Reading the interface of a minibinder against a colicin-like immunity protein

The surface this binder covers is made of two helical stretches of the target and the loops that follow them. It mixes acidic side chains and glutamines with a methionine and several aromatic rings. The target is a self-protective colicin-like immunity protein from Flavobacteriaceae, and the sequence used here may be just one domain of it.

Target sequence: MEVRLKKNTIDYLLNALNRENEDIFLQLKLNEKSILDSAGYNFKIEEDLADVIRDWAMDKQQIVGFDEDYELTNEGEMLQEIIDKFYT

Starting binder, 91 residues: SKPLSEESKEKIREIGLRMLGRLVERMRAQGISEEEIEEVVDIFLDALEKGLEDEEAVDKAIEIAKAMGTPAGFRLAVYLMLLRRLIRKLR

Backbone model:
Amino acid sequence: MEVRLKKNTIDYLLNALNRENEDIFLQLKLNEKSILDSAGYNFKIEEDLADVIRDWAMDKQQIVGFDEDYELTNEGEMLQEIIDKFYT
Amino acid sequence: SKPLSEESKEKIREIGLRMLGRLVERMRAQGISEEEIEEVVDIFLDALEKGLEDEEAVDKAIEIAKAMGTPAGFRLAVYLMLLRRLIRKLR
């Protein structure tokens, strides 16, 4: 599948995976990146890897994604974009 | 509103059950009692089953989870909000 994320969201994803799950990070880095533009990245990803990343993002969303008033945090906004874009 | 296809229902069940597994692992790691974990599991599974036919069941479960007023209730409410978003997206 082909995915487009905002630049800050892809930077967040890459940094968080590099810290938290090097295996997924390396698999993602093996995928070709399209040309970066001012709005973000386009890249191809296998559907199995997309499912793994989405599941990781959903798990992280419940830890850091919502404040005490059930509003999305800044991290939560980026995680929600990942979750929404990685459905197969 | 549009009904979910059987394919979408199956995908929601699959994702929902993986979400529940992760939720239970997190609650155990935090030392939440097995009794409270069982309550959370029961609420989530009921919402998952009913939510495939009736989204209001998920809304009601979110309100129940919020009303618990505990860390487990907070996590349950967030997971149910993610489930509701999944259902809406695949409709």

All structures and binding effects here are computed estimates, and it would take experiments to confirm them.

In the starting model, the binder works mostly through its first and fourth helices. The first lays I15 and M19 against target M58 and pairs R18 and R26 with target D55 and D59. The fourth runs from the target's F66–Y70 loop, past Q62, to target D84 and Y87. Each step makes one or more swaps in the binder and is compared with the current lead, meaning the best design so far, which at first is the starting sequence.

Step 1. Were the binder to take on R75→Q, the predicted result would be a loss of binding. R75, in the fourth helix, hydrogen-bonds to target Q62, while the shorter, neutral glutamine only rests against it. Contacts also disappear elsewhere: binder I15 leaves target M58, and binder F74 leaves target F66 and D67. The cost may therefore come from a looser fit across the site as well as from the missing bond. R75 stays.

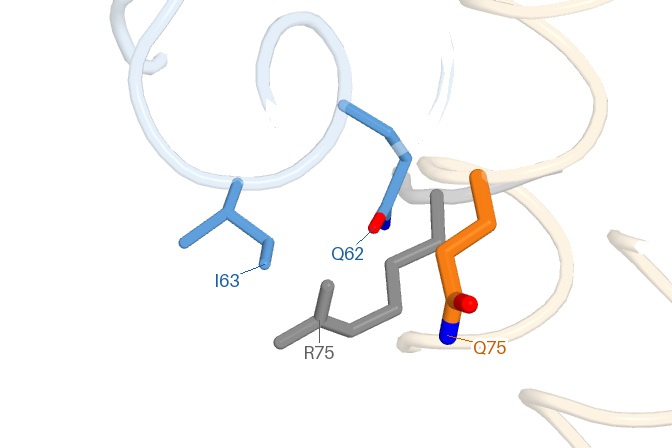
R75→Q beside target Q62 and I63; in the close-ups, the old side chain is gray, the new one orange and the target's residues blue. Each close-up shows one of several predicted models, with close polar atoms joined by dashes; only those that persist from model to model count as bonds in the text.

Step 2. Judged against the current lead, the L82→Q variant's predicted hold on the target is neither firmer nor looser. L82 sits midway along the fourth helix, against target M58 and Q61. Glutamine gives up that packing and uses its amide to hydrogen-bond to target Q80. This looks like an even trade of a nonpolar contact for a polar one, and the swap is not carried forward.

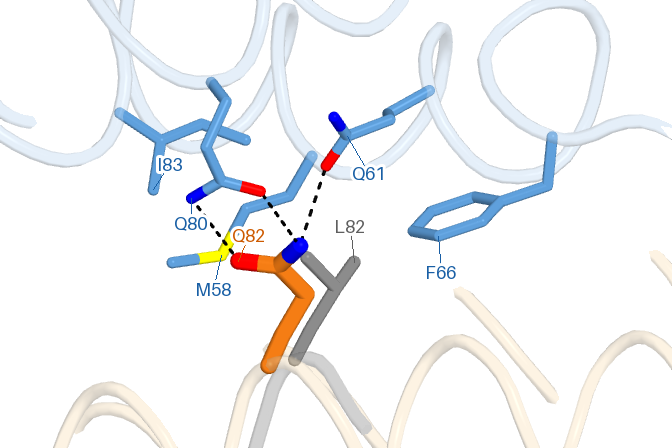
L82→Q with target M58, Q61, F66, Q80 and I83.

Step 3. Computed binding by the F74→M variant trails that of the current lead by a wide margin. The ring of F74, near the start of the fourth helix, lies against F66, D67 and Y70 in the target loop. With methionine there, the model cannot settle on a reliable placement for the binder, so there are no new contacts to read. Methionine is hydrophobic too, which suggests that this loop asks for more than a greasy side chain, perhaps a flat group to set against it. F74 is retained.

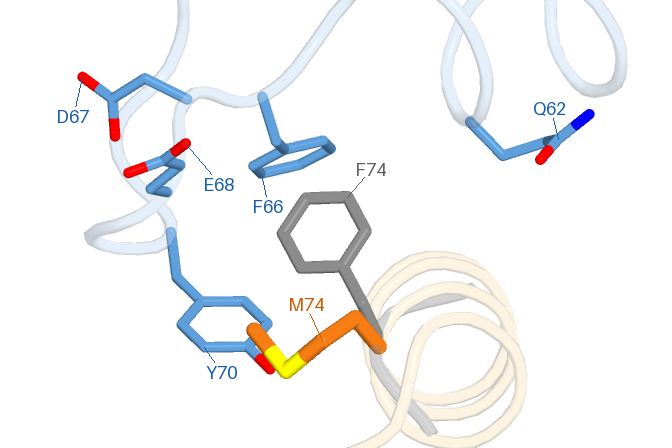
F74→M, with the variant laid onto the earlier design's pose, near target Q62, F66, D67, E68 and Y70.

Step 4. With I15→L, the expected result is no real change in binding. I15, in the first helix, touches both M58 and Y87 of the target. Leucine, the same size but branched one carbon further out, keeps only Y87. The position seems to accept either shape, and the current lead stays as it is.

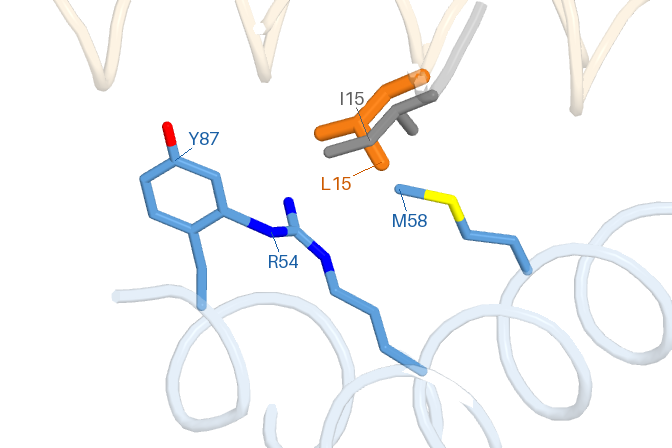
I15→L with target R54, M58 and Y87.

Step 5. The R18→M variant is predicted to hold the target about as firmly as the current lead does. R18 has mixed company on the first helix: it forms a salt bridge with target D55 but also sits close to the like charge of target R54. Methionine removes both the attraction and the repulsion and simply leans on D55. The two effects plausibly cancel. R18 remains.

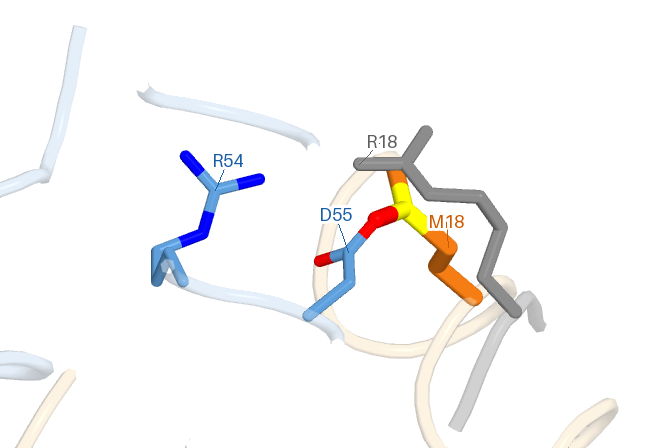
R18→M next to target R54 and D55.

Step 6. Modelled binding by the R26→A variant falls behind that of the current lead. R26 reaches from the first helix to form a salt bridge with target D59 and to lie along target I63. Alanine has neither the length nor the charge for this and makes no consistent contact, and the binder docks in a different arrangement. I read that as a sign that the arginine helps position the first helix, and it is kept.

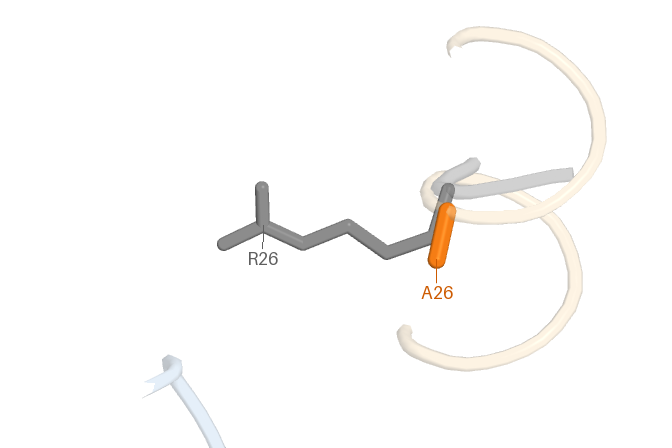
R26→A, with the old binder laid onto the new pose and no target residue close enough to be drawn.

Step 7. Making the swap L86→V would, by prediction, cost binding. L86, late in the fourth helix, rests on the ring of target Y87. In the variant the binder sits differently, and V86 only grazes target Y70, at the other end of the site. Valine is shorter and less comfortable in a helix, so it may fail to support the contact with Y87. The swap is dropped.

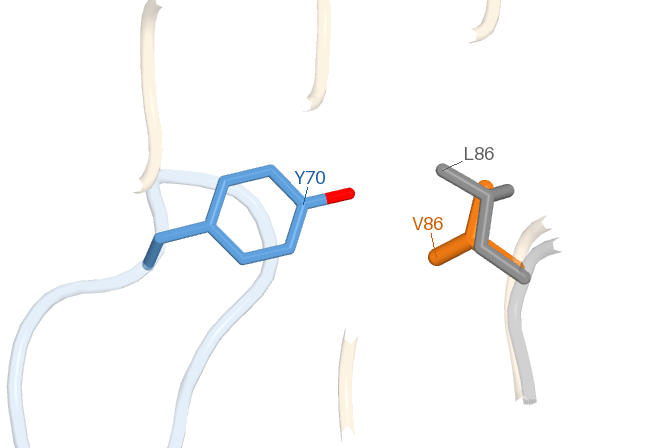
L86→V near target Y70, with the old binder laid onto the new pose.

Step 8. Set against the current lead, the I15→L + F74→R + L86→R variant has a firmer predicted hold. L15 touches target M58 and Y87, as the isoleucine did, and R86 takes over the leucine's contact with Y87. R74 still lies against target Y70, but it also hydrogen-bonds to the backbone of target F66 and D67, which phenylalanine cannot do. Meanwhile binder R26 loses target I63, and binder K89 loses target Y87.

Arginine's flat, bond-donating tip is a sensible match for a loop offering both a ring and backbone carbonyls. Still, the swaps arrive together, so none can claim the gain, even though I15→L was neutral alone. All three go into the new lead.

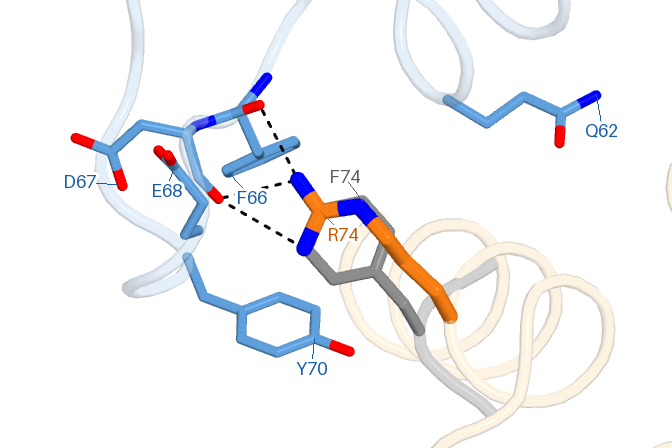
F74→R, one of the swaps in this step, with target Q62, F66, D67, E68 and Y70.

Step 9. Predicted binding by the R18→K variant lags that of the current lead. The charge is unchanged, yet the salt bridge to target D55 is gone. The binder shifts to another placement, with K18 against target D69 and Y70 and salt-bridged to D69. Since methionine was tolerated here in the starting design, losing the D55 pairing is unlikely to be the whole story, and the contacts do not show why lysine prompts the move. R18 stays.

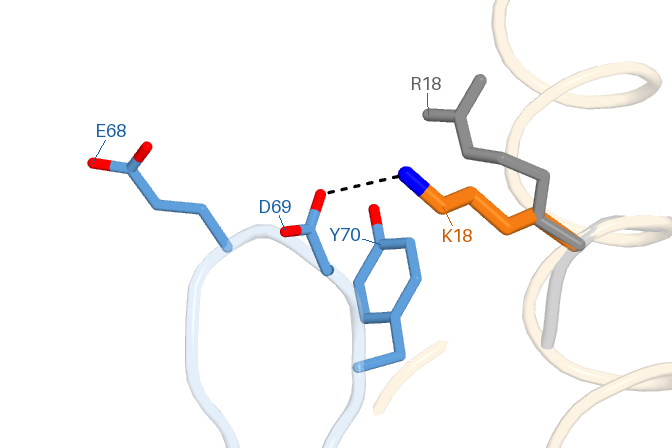
R18→K near target E68, D69 and Y70, with the old binder laid onto the new pose.

Step 10. Were the binder to adopt Y79→M, the computed result would be an improvement in binding. Y79, in the fourth helix, hydrogen-bonded to target D59 at the start, but in the current lead it only lies against target Q62. Methionine does the same, and binder R22 loses a salt bridge with target D55, so the contacts do not explain the gain. A slimmer, more flexible side chain may just fit more easily here. M79 is carried forward.

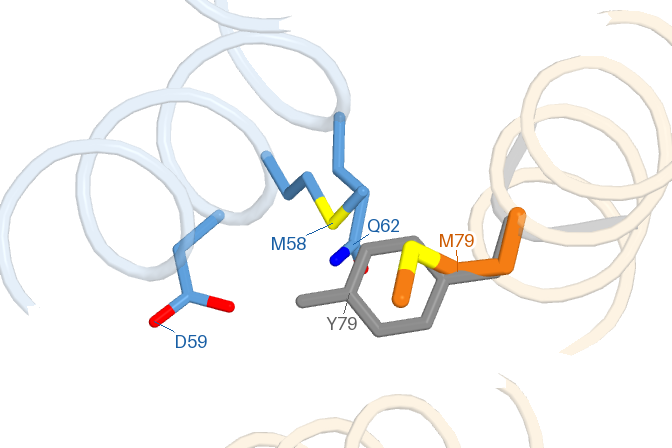
Y79→M with target M58, D59 and Q62.

Step 11. Compared with the current lead, the L82→Q variant is expected to grip the target more firmly. Leucine here touches target M58, Q61 and I83. Glutamine stays against M58 and adds hydrogen bonds to the M58 backbone and to target Q61 and Q62. In the first helix, L15 regains M58 and R22 engages target D55 and D59, while binder R18 and V78 give up some packing against target D55 and Q61, respectively.

This is the swap that made no difference in step 2, where the amide found Q80. The intervening changes apparently let it reach a better set of partners, so a neutral swap can be worth revisiting once its surroundings change. Q82 joins the lead.

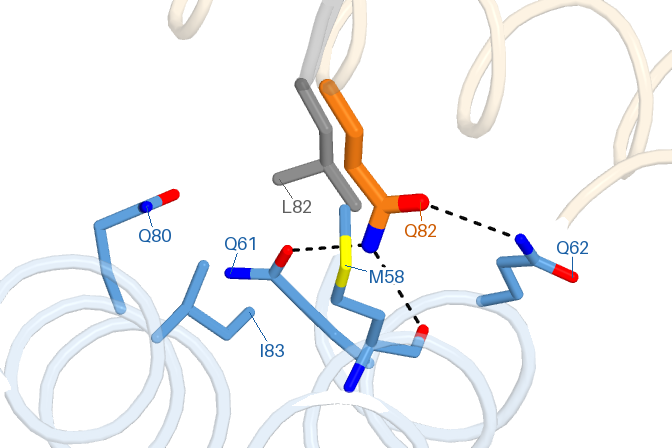
L82→Q with target M58, Q61, Q62, Q80 and I83.

Step 12. In the model, binding by the R75→L variant is weaker than that of the current lead. R75 by now only brushes target Q62 and I63, whereas L75 sits against Q62 and hydrogen-bonds to it through its own backbone. Binder R26 and R86 also pick up contacts with target I63 and D84. However, binder Q82 exchanges its bond to the M58 backbone for one to target Q80, and binder L15 and R22 lose packing against target M58 and D59. As in step 1, replacing R75 disturbs distant contacts, which suggests that it helps set how the binder sits. It is retained.

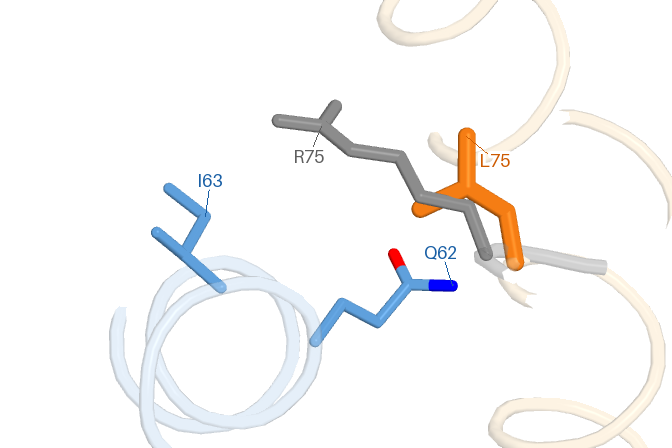
R75→L beside target Q62 and I63.

Step 13. The swap Q82→F brings a large predicted loss of binding. Phenylalanine cannot make the glutamine's hydrogen bonds to target M58, Q61 and Q62. The binder is repositioned, with the ring ending up against target Q62, F66 and Y70. Leucine was workable at this position, so the trouble is probably bulk and shape on top of the lost bonds. Q82 stays.

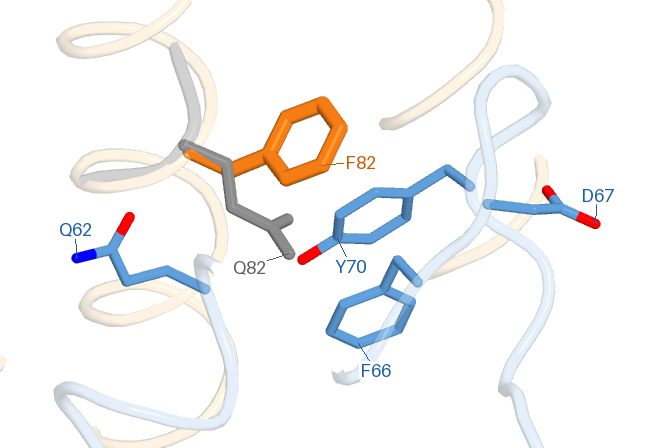
Q82→F near target Q62, F66, D67 and Y70, with the old binder laid onto the new pose.

Step 14. Relative to the current lead, the Q82→A variant's modelled hold is far looser. Alanine loses both the hydrogen bonds and the packing against target M58, and the binder again docks differently, leaving A82 in only faint contact with target Q62 and Y70. Taken together, the variants here point to a space that needs a medium-sized side chain and can reward a polar tip. The lead keeps Q82.

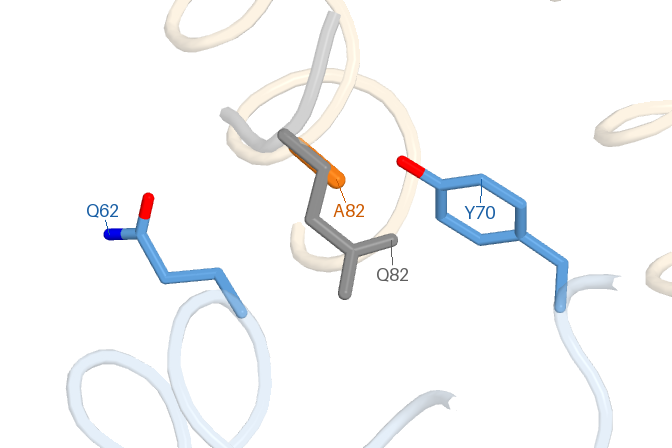
Q82→A near target Q62 and Y70, with the old binder laid onto the new pose.

Step 15. Calculated binding by the R74→G variant falls far short of the current lead's. Glycine removes everything that bonded to the backbone of target F66 and D67 or covered target Y70, and it may also loosen the helix. No trustworthy binding arrangement emerges. Phenylalanine and arginine both work here while methionine and glycine fail, consistent with the loop needing a large side chain that ends in a flat group. R74 remains.

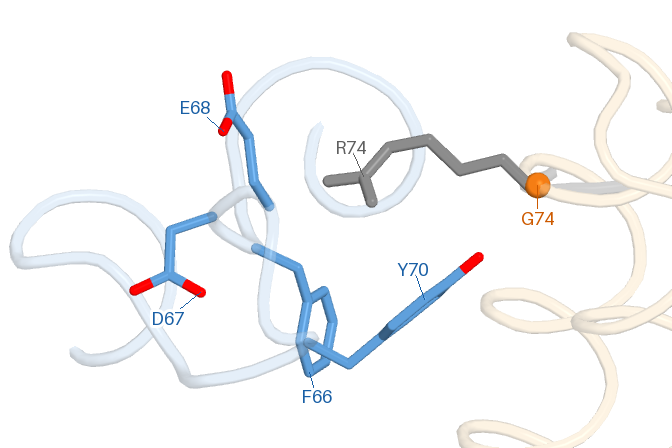
R74→G, with the variant laid onto the earlier design's pose, near target F66, D67, E68 and Y70.

Step 16. Were the binder to carry L23→F, binding is predicted to stay about the same. L23, in the first helix, only skims target Q62, and the larger phenylalanine finds no lasting partner on the target. The position appears too peripheral for extra hydrophobic surface to pay off, and the swap is left out.

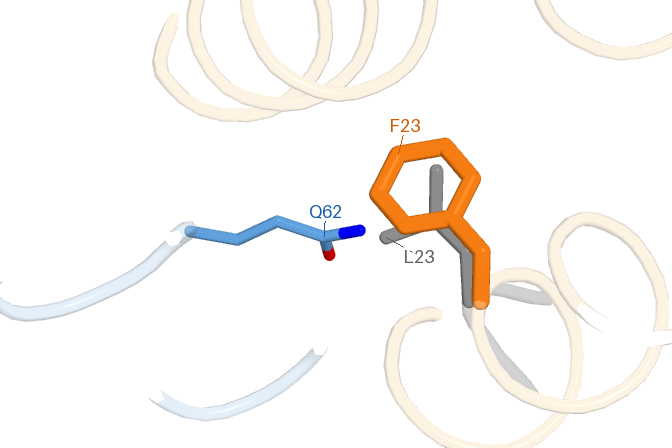
L23→F near target Q62.

Step 17. Next to the current lead, the K89→E variant's computed hold is neither tighter nor slacker. K89, near the binder's C-terminus, forms a salt bridge with target D84, and glutamate puts a like charge there instead. That sounds costly, but charges at the edge of an interface are often screened by water and free to move apart, which may be why it matters so little. K89 is kept.

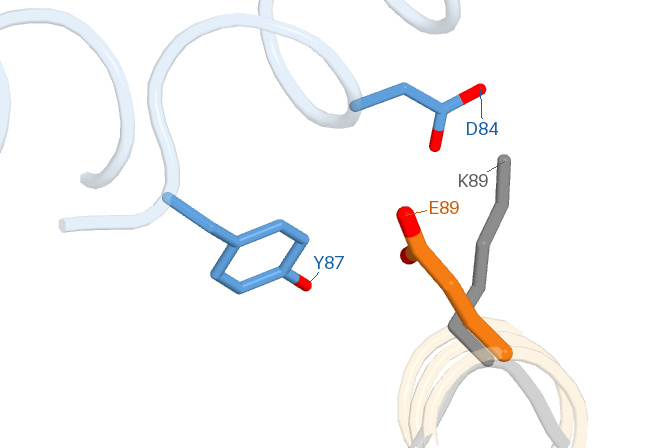
K89→E with target D84 and Y87.

Step 18. Predicted binding by the R74→F + R75→S + R85→K variant is far behind that of the current lead. F74 lies against target F66, D67 and Y70 but lacks the arginine's bonds to the loop backbone. S75, like R75, hardly reaches target Q62. K85 keeps the contact with target Q80 but loses the salt bridge to target D84, which binder R86 picks up.

Elsewhere, binder Q82 leaves target M58 and bonds to Q80, binder R22 loses its salt bridge to target D55, and binder R26 comes against target Q62. The rearrangement at Q82 echoes step 12, but the blame cannot be assigned to any single swap. None is carried forward.

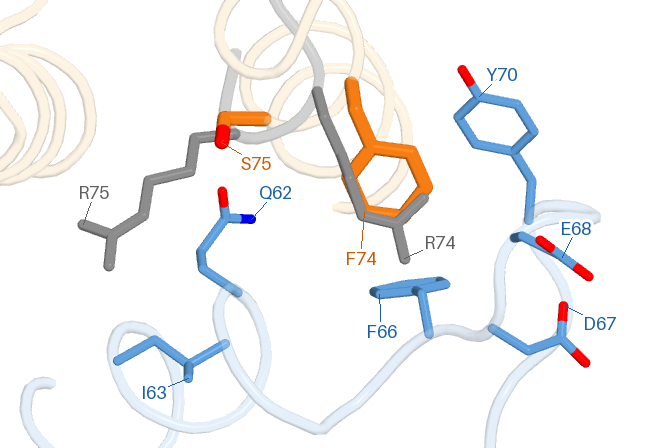
R74→F and R75→S with target Q62, I63, F66, D67, E68 and Y70.

The best design overall is the one from step 11, carrying I15→L + F74→R + Y79→M + L82→Q + L86→R. It is predicted to bind far better than the starting design, and its interface is modelled with confidence.

Final binder: SKPLSEESKEKIRELGLRMLGRLVERMRAQGISEEEIEEVVDIFLDALEKGLEDEEAVDKAIEIAKAMGTPAGRRLAVMLMQLRRRIRKLR

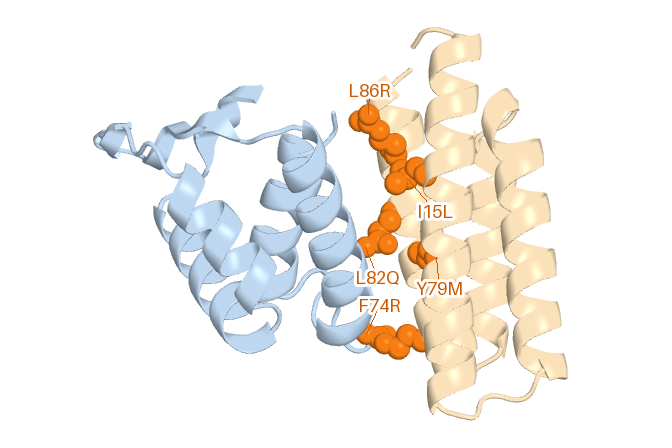
The whole final complex, with the target in pale blue, the binder in pale orange and the side chains that differ from the start as orange spheres.

So what does this target want? At its F66–Y70 loop, the predictions favor a large, flat-ended side chain at binder position 74. The best design uses an arginine that bonds to the loop backbone, with binder K66, A77, V78 and M81 gathered around target Y70. In the middle of the site, they favor a medium-sized residue at binder position 82, preferably a glutamine placed to bond with target M58, Q61 and Q62. Nearby, methionine is preferred to tyrosine at binder position 79, and arginine to glutamine or leucine at 75, although direct contacts explain neither preference well.

The favored design also covers target M58 with the nonpolar L15 and M19, and target Y87 with L15 and the long side chain of R86. It meets the acidic D55, D59 and D84 of the target with binder R18, R22, R26 and R85. These charges are not equally valuable: R26 appears to matter, whereas R18 can give way to methionine and the outlying K89 can be reversed with little predicted effect. The models argue against methionine or glycine at binder position 74, phenylalanine or alanine at 82, alanine at 26, valine at 86 and lysine at 18, each of which shifts the binder or leaves it without a dependable way to sit on the target.